Editing a minibinder against a Bacillota DEAD/DEAH box helicase

The target was a DEAD/DEAH box helicase from Bacillota, possibly a single domain of the full protein. Helicases of this family use ATP to remodel nucleic acids.

Target sequence: MTNKFEKFNLDKNIIKGLNNLRYEEPSKVQAEVIPYLLNKNDVIVKSKTGSGKTASFAIPLCENIDIEDNSVQGLIIVPTRELALQIKEEIQNIGRIKKVRCSAIFGKQPLKEQIAELKQRVHIVVATPGRIIDHIGRGTIDLSYIKYFIIDEA

Starting binder, 76 residues: NRAGARLYILLLDEDDLEDERDAEDELRAIRERLESPPPVPRGGLEGLDDDADLIRLVARRIAEQRERRERRERRQ

Co-folded model of the target and the binder:
């Protein structure tokens, strides 16, 4: 089956994930943004809610994760818990076949449980700013290996 | 050549009327903090206290962690 995301030369396991989601053709914003992020360029994206903005960064992020590296390689900062959970789910779905692991880190969740989660293999973290600063200050997360720092101000 | 962190995306809702100039200024400020880790502390005089600065603080803390990691790796 032909998937139009194949024009970006993505890993076959990412394409399989997109097929499972029925993502067969990139939206306008995705077609514009994905090549920039795959080529490791900075991007400012201005688009409407529901335009596929999350997938526009989640696809290249998942593509560029080194699955054999246990370090956190991507950090996504979001304003709300609800957006953190939505983005985590999208990343997990896109990266499911490649086995990308993503955690959502936000307030009003027991800190001890988040510390335990962060000791496991986690490639990508989606976080609200206050809670991630707390983890950095405690030394419970190591962000020195990240390749991608994404700010979603939705 | 810096291994690790890259600053790549600032996402805006189109209905947010803040203009692109403000977004570009914020991206530049975040990149500067991420790519230029602070020198030896100067008595801890930095007061980062508003919400816009929290994201910049995250970038600064990442840069500090990266500098510490790179020092450990050079000692080997």
């Amino acid at each position: 089956m032909t998937n139009k995301f194949e024009k970006f030369n993505l890993d076959k396991n990412i394409i399989k994930g997109l097929n499972n989601l029925r993502y067969e053709e990139p939206s306008k914003v995705q077609a514009e943004v994905i090549p920039y992020l795959l080529n490791k360029n900075d991007v400012i994206v201005k688009s409407k809610t529901g335009s596929g903005k999350t997938a526009s960064f989640a696809i290249p992020l998942c593509e560029n994760i080194d699955i054999e590296d246990n370090s956190v390689q991507g950090l996504i900062i979001v304003p709300t818990r609800e957006l953190a959970l939505q983005i985590k789910e999208e990343i997990q779905n896109i990266g499911r076949i490649k086995k990308v692991r993503c955690s959502a880190i936000f307030g009003k969740q027991p800190l001890k449980e988040q510390i335990a989660e962060l000791k496991q293999r986690v490639h990508i973290v989606v976080a609200t700013p206050g809670r991630i600063i707390d983890h950095i200050g405690r030394g419970t997360i190591d962000l020195s290996y990240i390749k991608y720092f994404i700010i979603d101000e939705a | 050549n810096r291994a690790g962190a890259r600053l790549y995306i600032l996402l805006l809702d189109e209905d947010d009327l803040e203009d692109e100039r403000d977004a570009e200024d914020e991206l530049r400020a975040i990149r500067e903090r991420l790519e230029s880790p602070p020198p030896v502390p100067r008595g801890g005089l930095e007061g980062l206290d508003d919400d816009a600065d929290l994201i910049r603080l995250v970038a600064r803390r990442i840069a500090e962690q990266r500098e510490r990691r790179e020092r450990r790796e050079r000692r080997q």

The site comprised two target strands, V43 to S47 and Y148 to D152, with nearby loops and helices. The binder's strand lay between them, its first helix near target I44 and F149, and its second near I133 and the loop around S144.

None of these binders was made or tested; all structures and effects on binding were computed. Each round edited the parent, meaning the best design so far, and only improvements were carried forward.

Round 1. The edit was L to Q at position 34, in the binder's first helix, where leucine packed against target F149. The predicted outcome for engagement of the target was a loss. The binder shifted, and glutamine only grazed target Y36. A polar amide was probably a poor substitute for leucine against an aromatic ring.

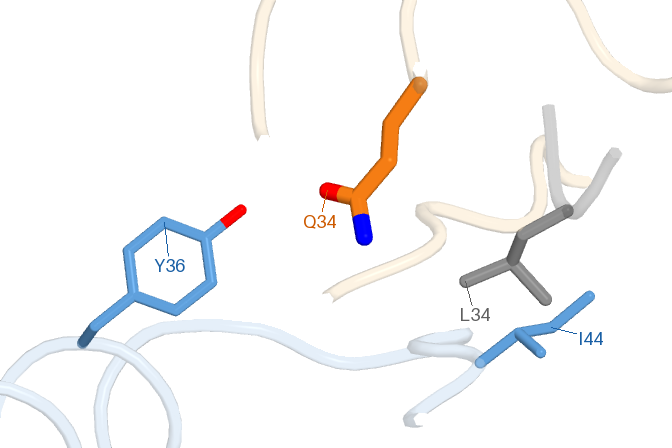
L to Q at position 34 near target Y36 and I44, the parent overlaid on the new pose, with the old side chain gray, the new one orange and target residues blue. Only one of the repeated predictions is pictured each time, with dashes for its possible hydrogen bonds; a bond that most other predictions lack is treated as absent in the text.

Round 2. The edit was I to M at position 55, in the second helix, where isoleucine touched target I77 and I151. The model estimated that this diminished binding. Methionine kept only I151, and the pose moved. Both residues are hydrophobic, so the compact, branched shape of isoleucine may have mattered.

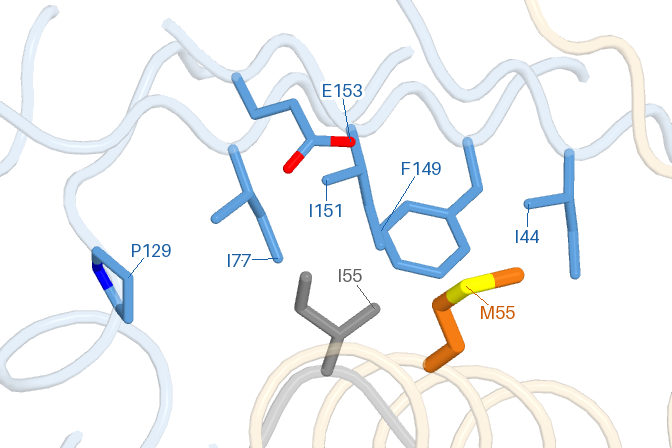
I to M at position 55, with target I77, F149 and I151.

Round 3. Two edits came together: A to N at position 5 and E to D at position 20. The loop alanine packed on target I146 and hydrogen-bonded to its backbone, while the first-helix glutamate lay against target K46. Predicted affinity decreased relative to the parent. In a shifted pose, asparagine merely brushed target D42 and the shorter aspartate held no steady contact. Either edit could have been responsible.

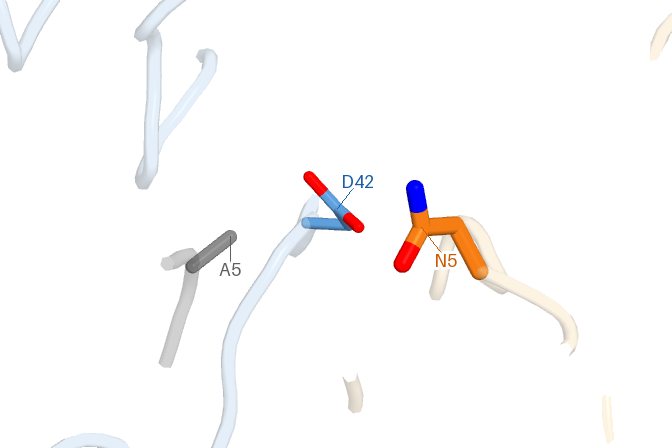
A to N at position 5 near target D42, with the parent overlaid on the new pose.

Round 4. The edit was G to R at position 4, a loop residue that lightly touched target S144, I146 and K147. The predicted outcome was essentially no change. Arginine only grazed K147, suggesting a peripheral position. Binder I9 lost its packing on target L37 and I150, as it had in the earlier rounds, so that change alone probably did not explain their losses.

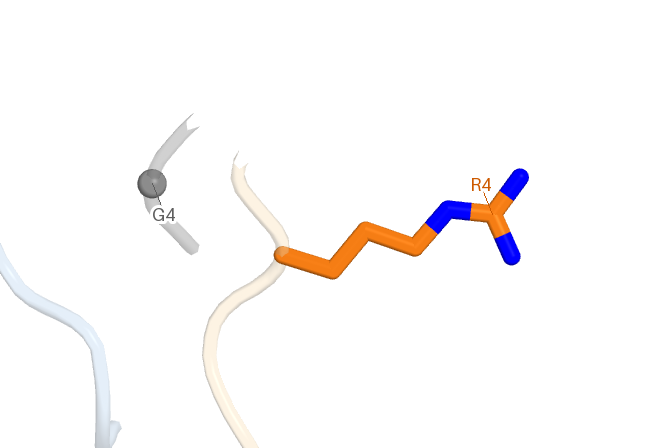
G to R at position 4, with the parent overlaid on the new pose and no target residue close enough to draw.

Round 5. The edits were E to I at position 24 and V to I at position 58. The first-helix glutamate rested on target I44, and the second-helix valine on target I132, I133 and F149. The model estimated that the pair boosted binding, and this design became the parent. Binder I24 still touched I44, while binder I58 kept valine's partners and added target I77 and P129. An extra carbon plausibly filled that hydrophobic patch better, and isoleucine may have suited I44 better than a charged residue, but neither edit was tried alone.

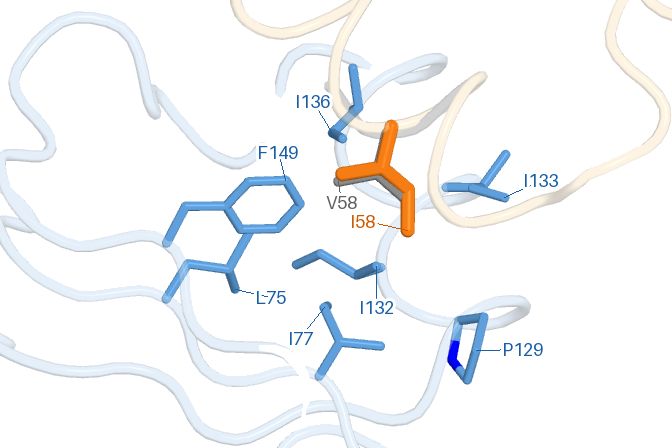
V to I at position 58, with target I77, P129, I132, I133 and F149.

Round 6. The edit was E to K at position 14, in the loop after the binder's strand, where glutamate lay against target K48. Relative to the parent, predicted affinity fell. The binder moved, and the new lysine found no lasting partner. Reversing the charge probably replaced attraction to K48 with repulsion.

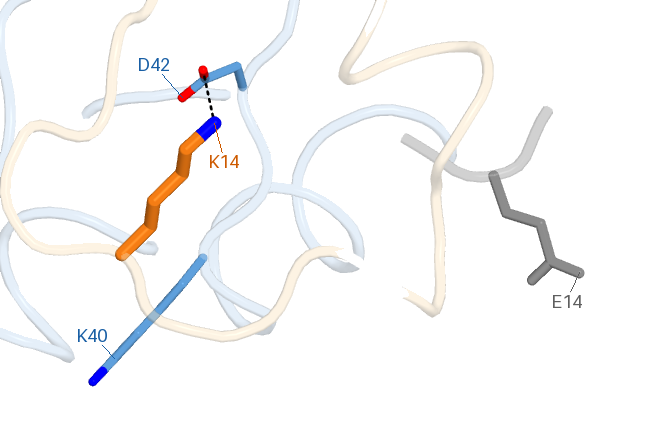
E to K at position 14 near target K40 and D42, with the parent overlaid on the new pose.

Round 7. The edit was A to I at position 23, where the first helix packed against target I44. The result for modelled engagement was a loss. Isoleucine made no steady contact, and in the altered pose binder I30 and L34 left target F149. The space beside I44 may have been too tight for a branched side chain.

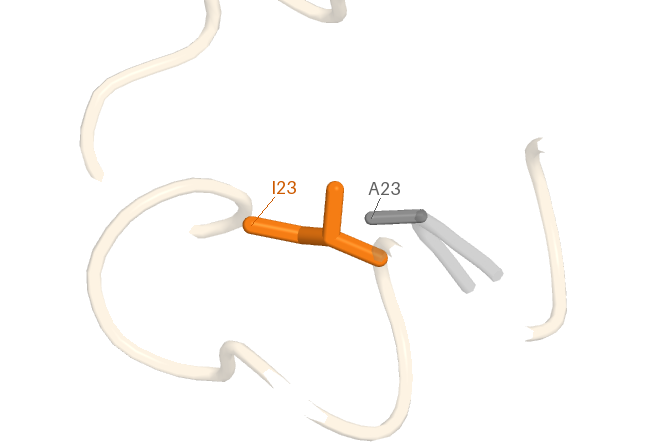
A to I at position 23, with the parent overlaid on the new pose and no target residue within drawing range.

Round 8. The edit was L to P at position 11, in the binder's strand, where leucine packed among target V45, K53, F57 and D152. The model estimated that this greatly diminished binding. It could not place the binder with confidence. Proline lacks the amide hydrogen used in strand pairing and has a short reach, so it probably disrupted both backbone and packing.

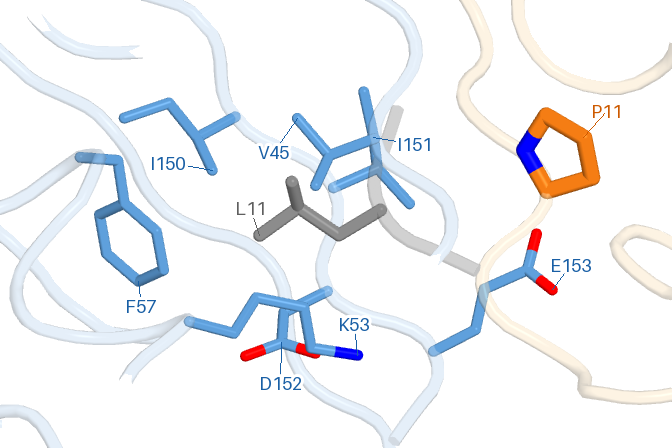
L to P at position 11, laid onto the parent's pose, with target V45, K53, F57 and D152.

Round 9. The edit was R to D at position 69, late in the second helix. Arginine hydrogen-bonded to the backbone of target S144 and packed on S144 and Y145. Predicted affinity dropped far below the parent's. No reliable pose emerged. A short acid could presumably neither reach that loop nor donate the hydrogen bond.

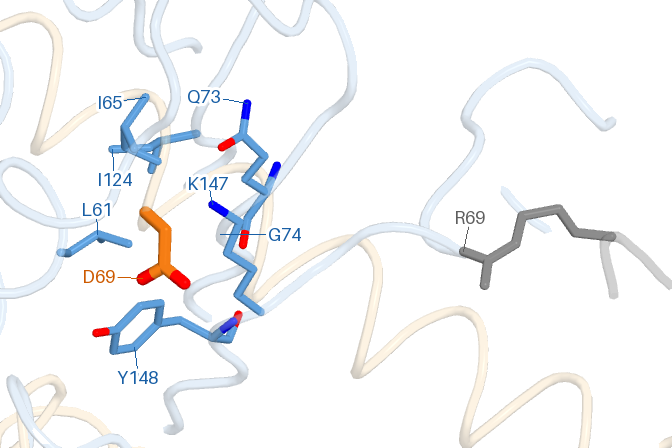
R to D at position 69, laid onto the parent's pose, with target residues including Q73, K147 and Y148.

Round 10. The edit was L to A at position 12, a strand residue that packed on target K46 and paired with the backbone of V45 and S47. The predicted outcome for engagement was little change. Alanine only skimmed target S47, K48 and T49, but binder L7, I9 and L11 gained backbone hydrogen bonds to target V43 or V45. That rearranged pairing may have compensated.

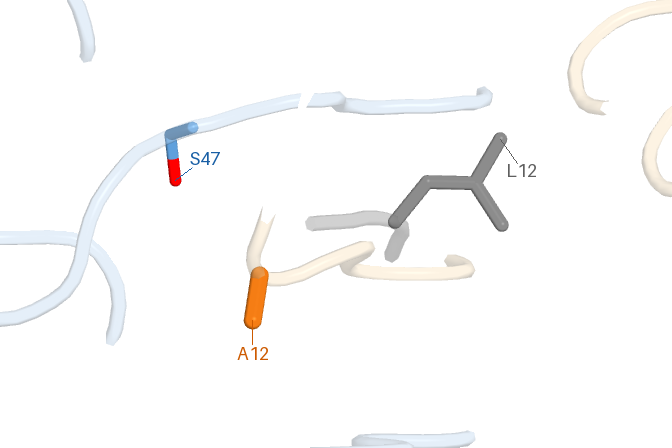
L to A at position 12 near target S47, with the parent overlaid on the new pose.

Round 11. The edit was R to I at position 31, where the first helix formed a salt bridge with target D42. The model estimated a large drop in binding. The binder's placement became uncertain. Isoleucine cannot pair with a carboxylate, so the salt bridge may have been an important anchor.

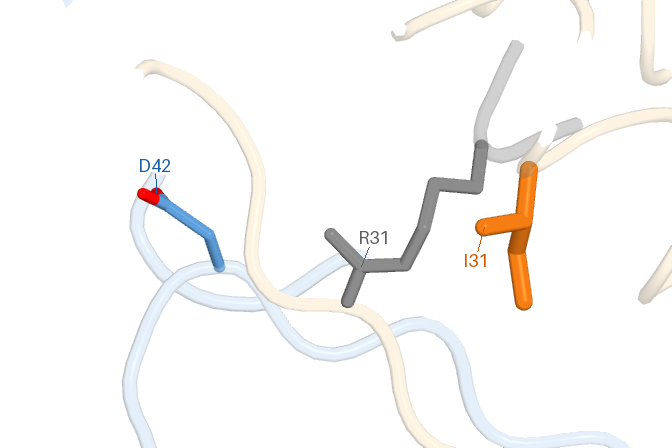
R to I at position 31, with target D42.

Round 12. The edit was L to F at position 57, in the second helix, where leucine touched target I133. Affinity was predicted to decrease from the parent's. Phenylalanine reached both I133 and I136, but the binder shifted, pulling its L27 off target I44 and its I30 off target F149. The ring's local gain apparently cost packing elsewhere.

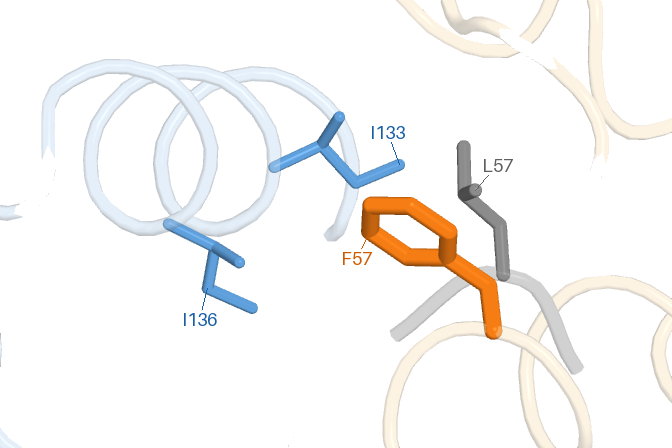
L to F at position 57, with target I133 and I136.

Round 13. The edit was L to K at position 11, again replacing the strand leucine that sat among target V45, K53, F57 and D152. The computed outcome was a loss of engagement. Lysine held no steady contact, the pose changed, and binder R31 lost its salt bridge to target D42. Because lysine can still pair as a strand, this suggested that the pocket also needed a hydrophobic side chain.

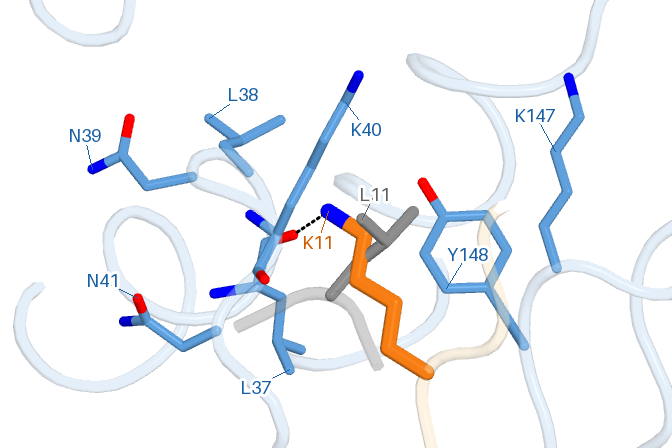
L to K at position 11 near target L37, K40 and N41, with the parent overlaid on the new pose.

Round 14. The edits were L to Y at position 10 and A to V at position 59. The strand leucine paired with the backbone of target V45 and packed on E153, while the second-helix alanine grazed target F149. The model estimated that together they diminished binding. Tyrosine packed on V45 and paired with target I44 and K46 instead. Valine packed on F149, but binder I30 and L34 lost it. Added bulk at either position could have pushed the strand out of its earlier alignment.

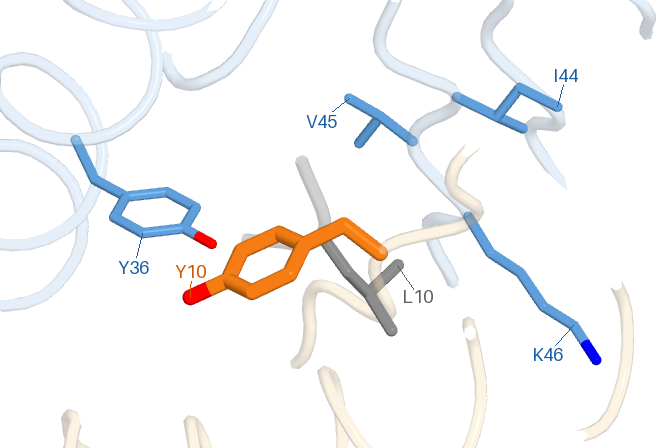
L to Y at position 10 near target I44, V45 and K46, with the parent overlaid on the new pose.

Round 15. The edit was Y to L at position 8, where the binder's strand paired with the backbone of target V43. Predicted affinity increased over the parent's, and the edit was carried forward. Leucine kept that pairing, added a backbone hydrogen bond to target D42 and packed on F149. The smaller, nonpolar side chain probably fitted beside that ring more easily.

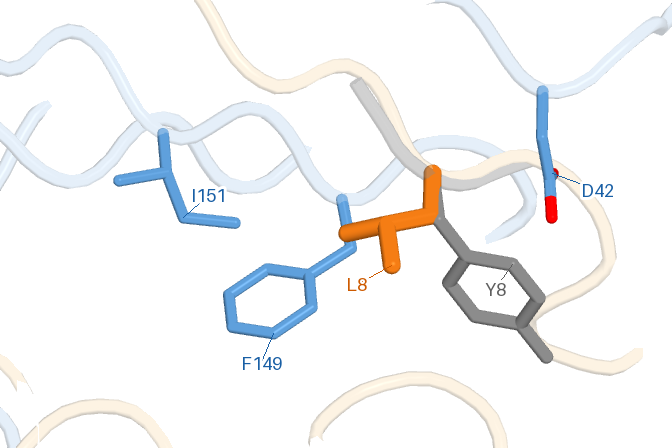
Y to L at position 8, with target D42, F149 and I151.

Round 16. The edits were G to V at position 4 and Q to E at position 65. The loop glycine brushed target I146 and K147; the second-helix glutamine hydrogen-bonded to the backbone of target I141 and L143 and packed on S144. The predicted outcome was a large loss of engagement. Valine had no steady contact, while glutamate lost the I141 bond and sat near the like charge of target D142. That repulsion seemed the likelier cause, since position 4 had tolerated arginine, but the edits were not separated.

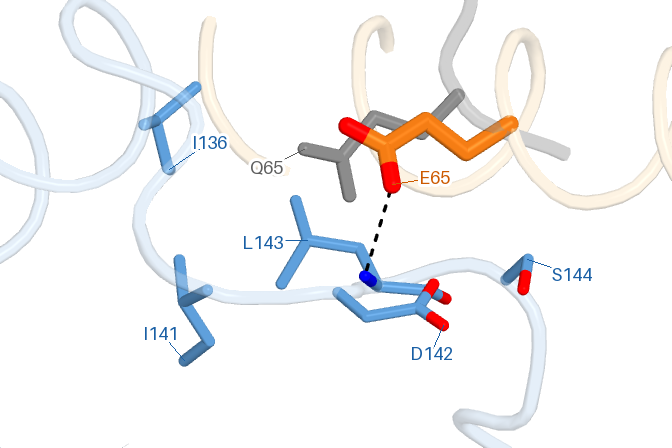
Q to E at position 65, with target I141, D142, L143 and S144.

Round 17. The edit was R to P at position 6, just before the binder's strand, where arginine barely reached target D42 and K147. The model estimated that this boosted binding, making it the new parent. Proline packed against target I146, K147, Y148 and F149, although binder A5 lost its packing on I146. The ring probably supplied a snug nonpolar surface and stiffened the entry to the strand.

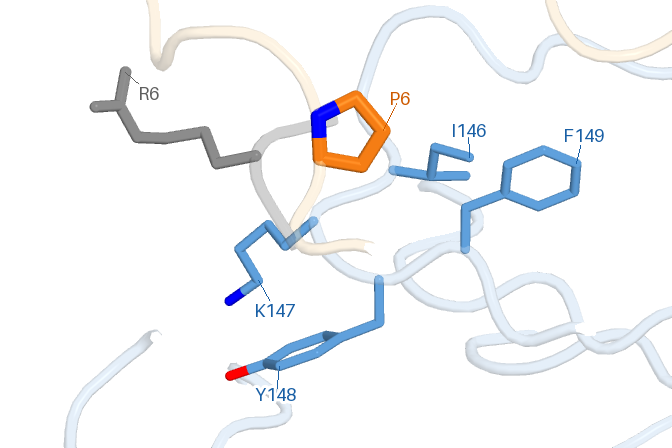
R to P at position 6, with target I146, K147, Y148 and F149.

Round 18. The edit was L to I at position 11, where leucine packed on target V45, K53, F57 and D152 and paired with the backbone of I151 and E153. Predicted affinity was roughly maintained, so the parent stayed. Isoleucine preserved all these contacts and also packed on I151. Unlike proline or lysine, it offered both a normal backbone and a leucine-sized hydrophobic group, which probably explained the tolerance.

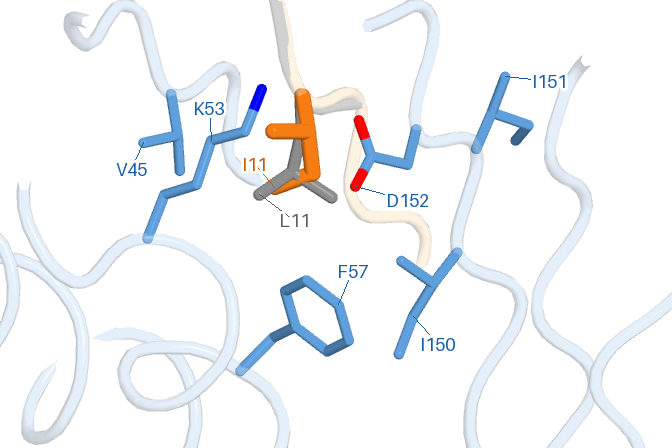
L to I at position 11, with target V45, K53, F57, I151 and D152.

The best design came from round 17 and carried four edits: R to P at position 6, Y to L at position 8, E to I at position 24 and V to I at position 58. It was predicted to bind far better than the starting design, with a confidently modelled interface.

Final binder: NRAGAPLLILLLDEDDLEDERDAIDELRAIRERLESPPPVPRGGLEGLDDDADLIRLIARRIAEQRERRERRERRQ

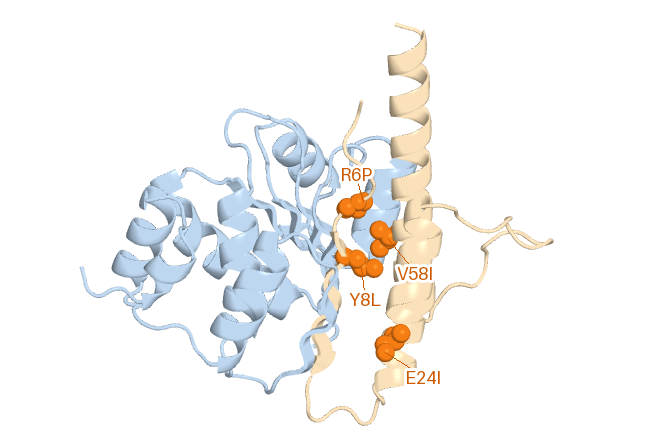
The final complex, with the target pale blue, the binder pale orange and side chains that differ from the start as orange spheres.

Overall, the predictions favored a binder strand hydrogen-bonded to both target strands, with proline at position 6 leading in, leucine at 8 against target F149, and leucine or isoleucine at 11 against target V45 and F57. In the binder's helices they favored closely fitted nonpolar residues: alanine at 23 beside target I44, leucine at 34 on F149, isoleucine at 55 on I151 and leucine at 57 on I133. Isoleucines at 24 and 58 were supported only as a pair.

Around that core, the predictions favored arginine at binder position 31 for target D42, glutamate at 14 for K48, and arginine at 69 and probably glutamine at 65 for the backbone of the target's I141 to S144 loop. Binder positions 4 and 12 each tolerated a substitution. The changes to avoid, by these predictions, were proline or lysine at 11, a polar residue at 34, extra bulk at 23 or 57, and removing or reversing the charges at 14, 31 and 69.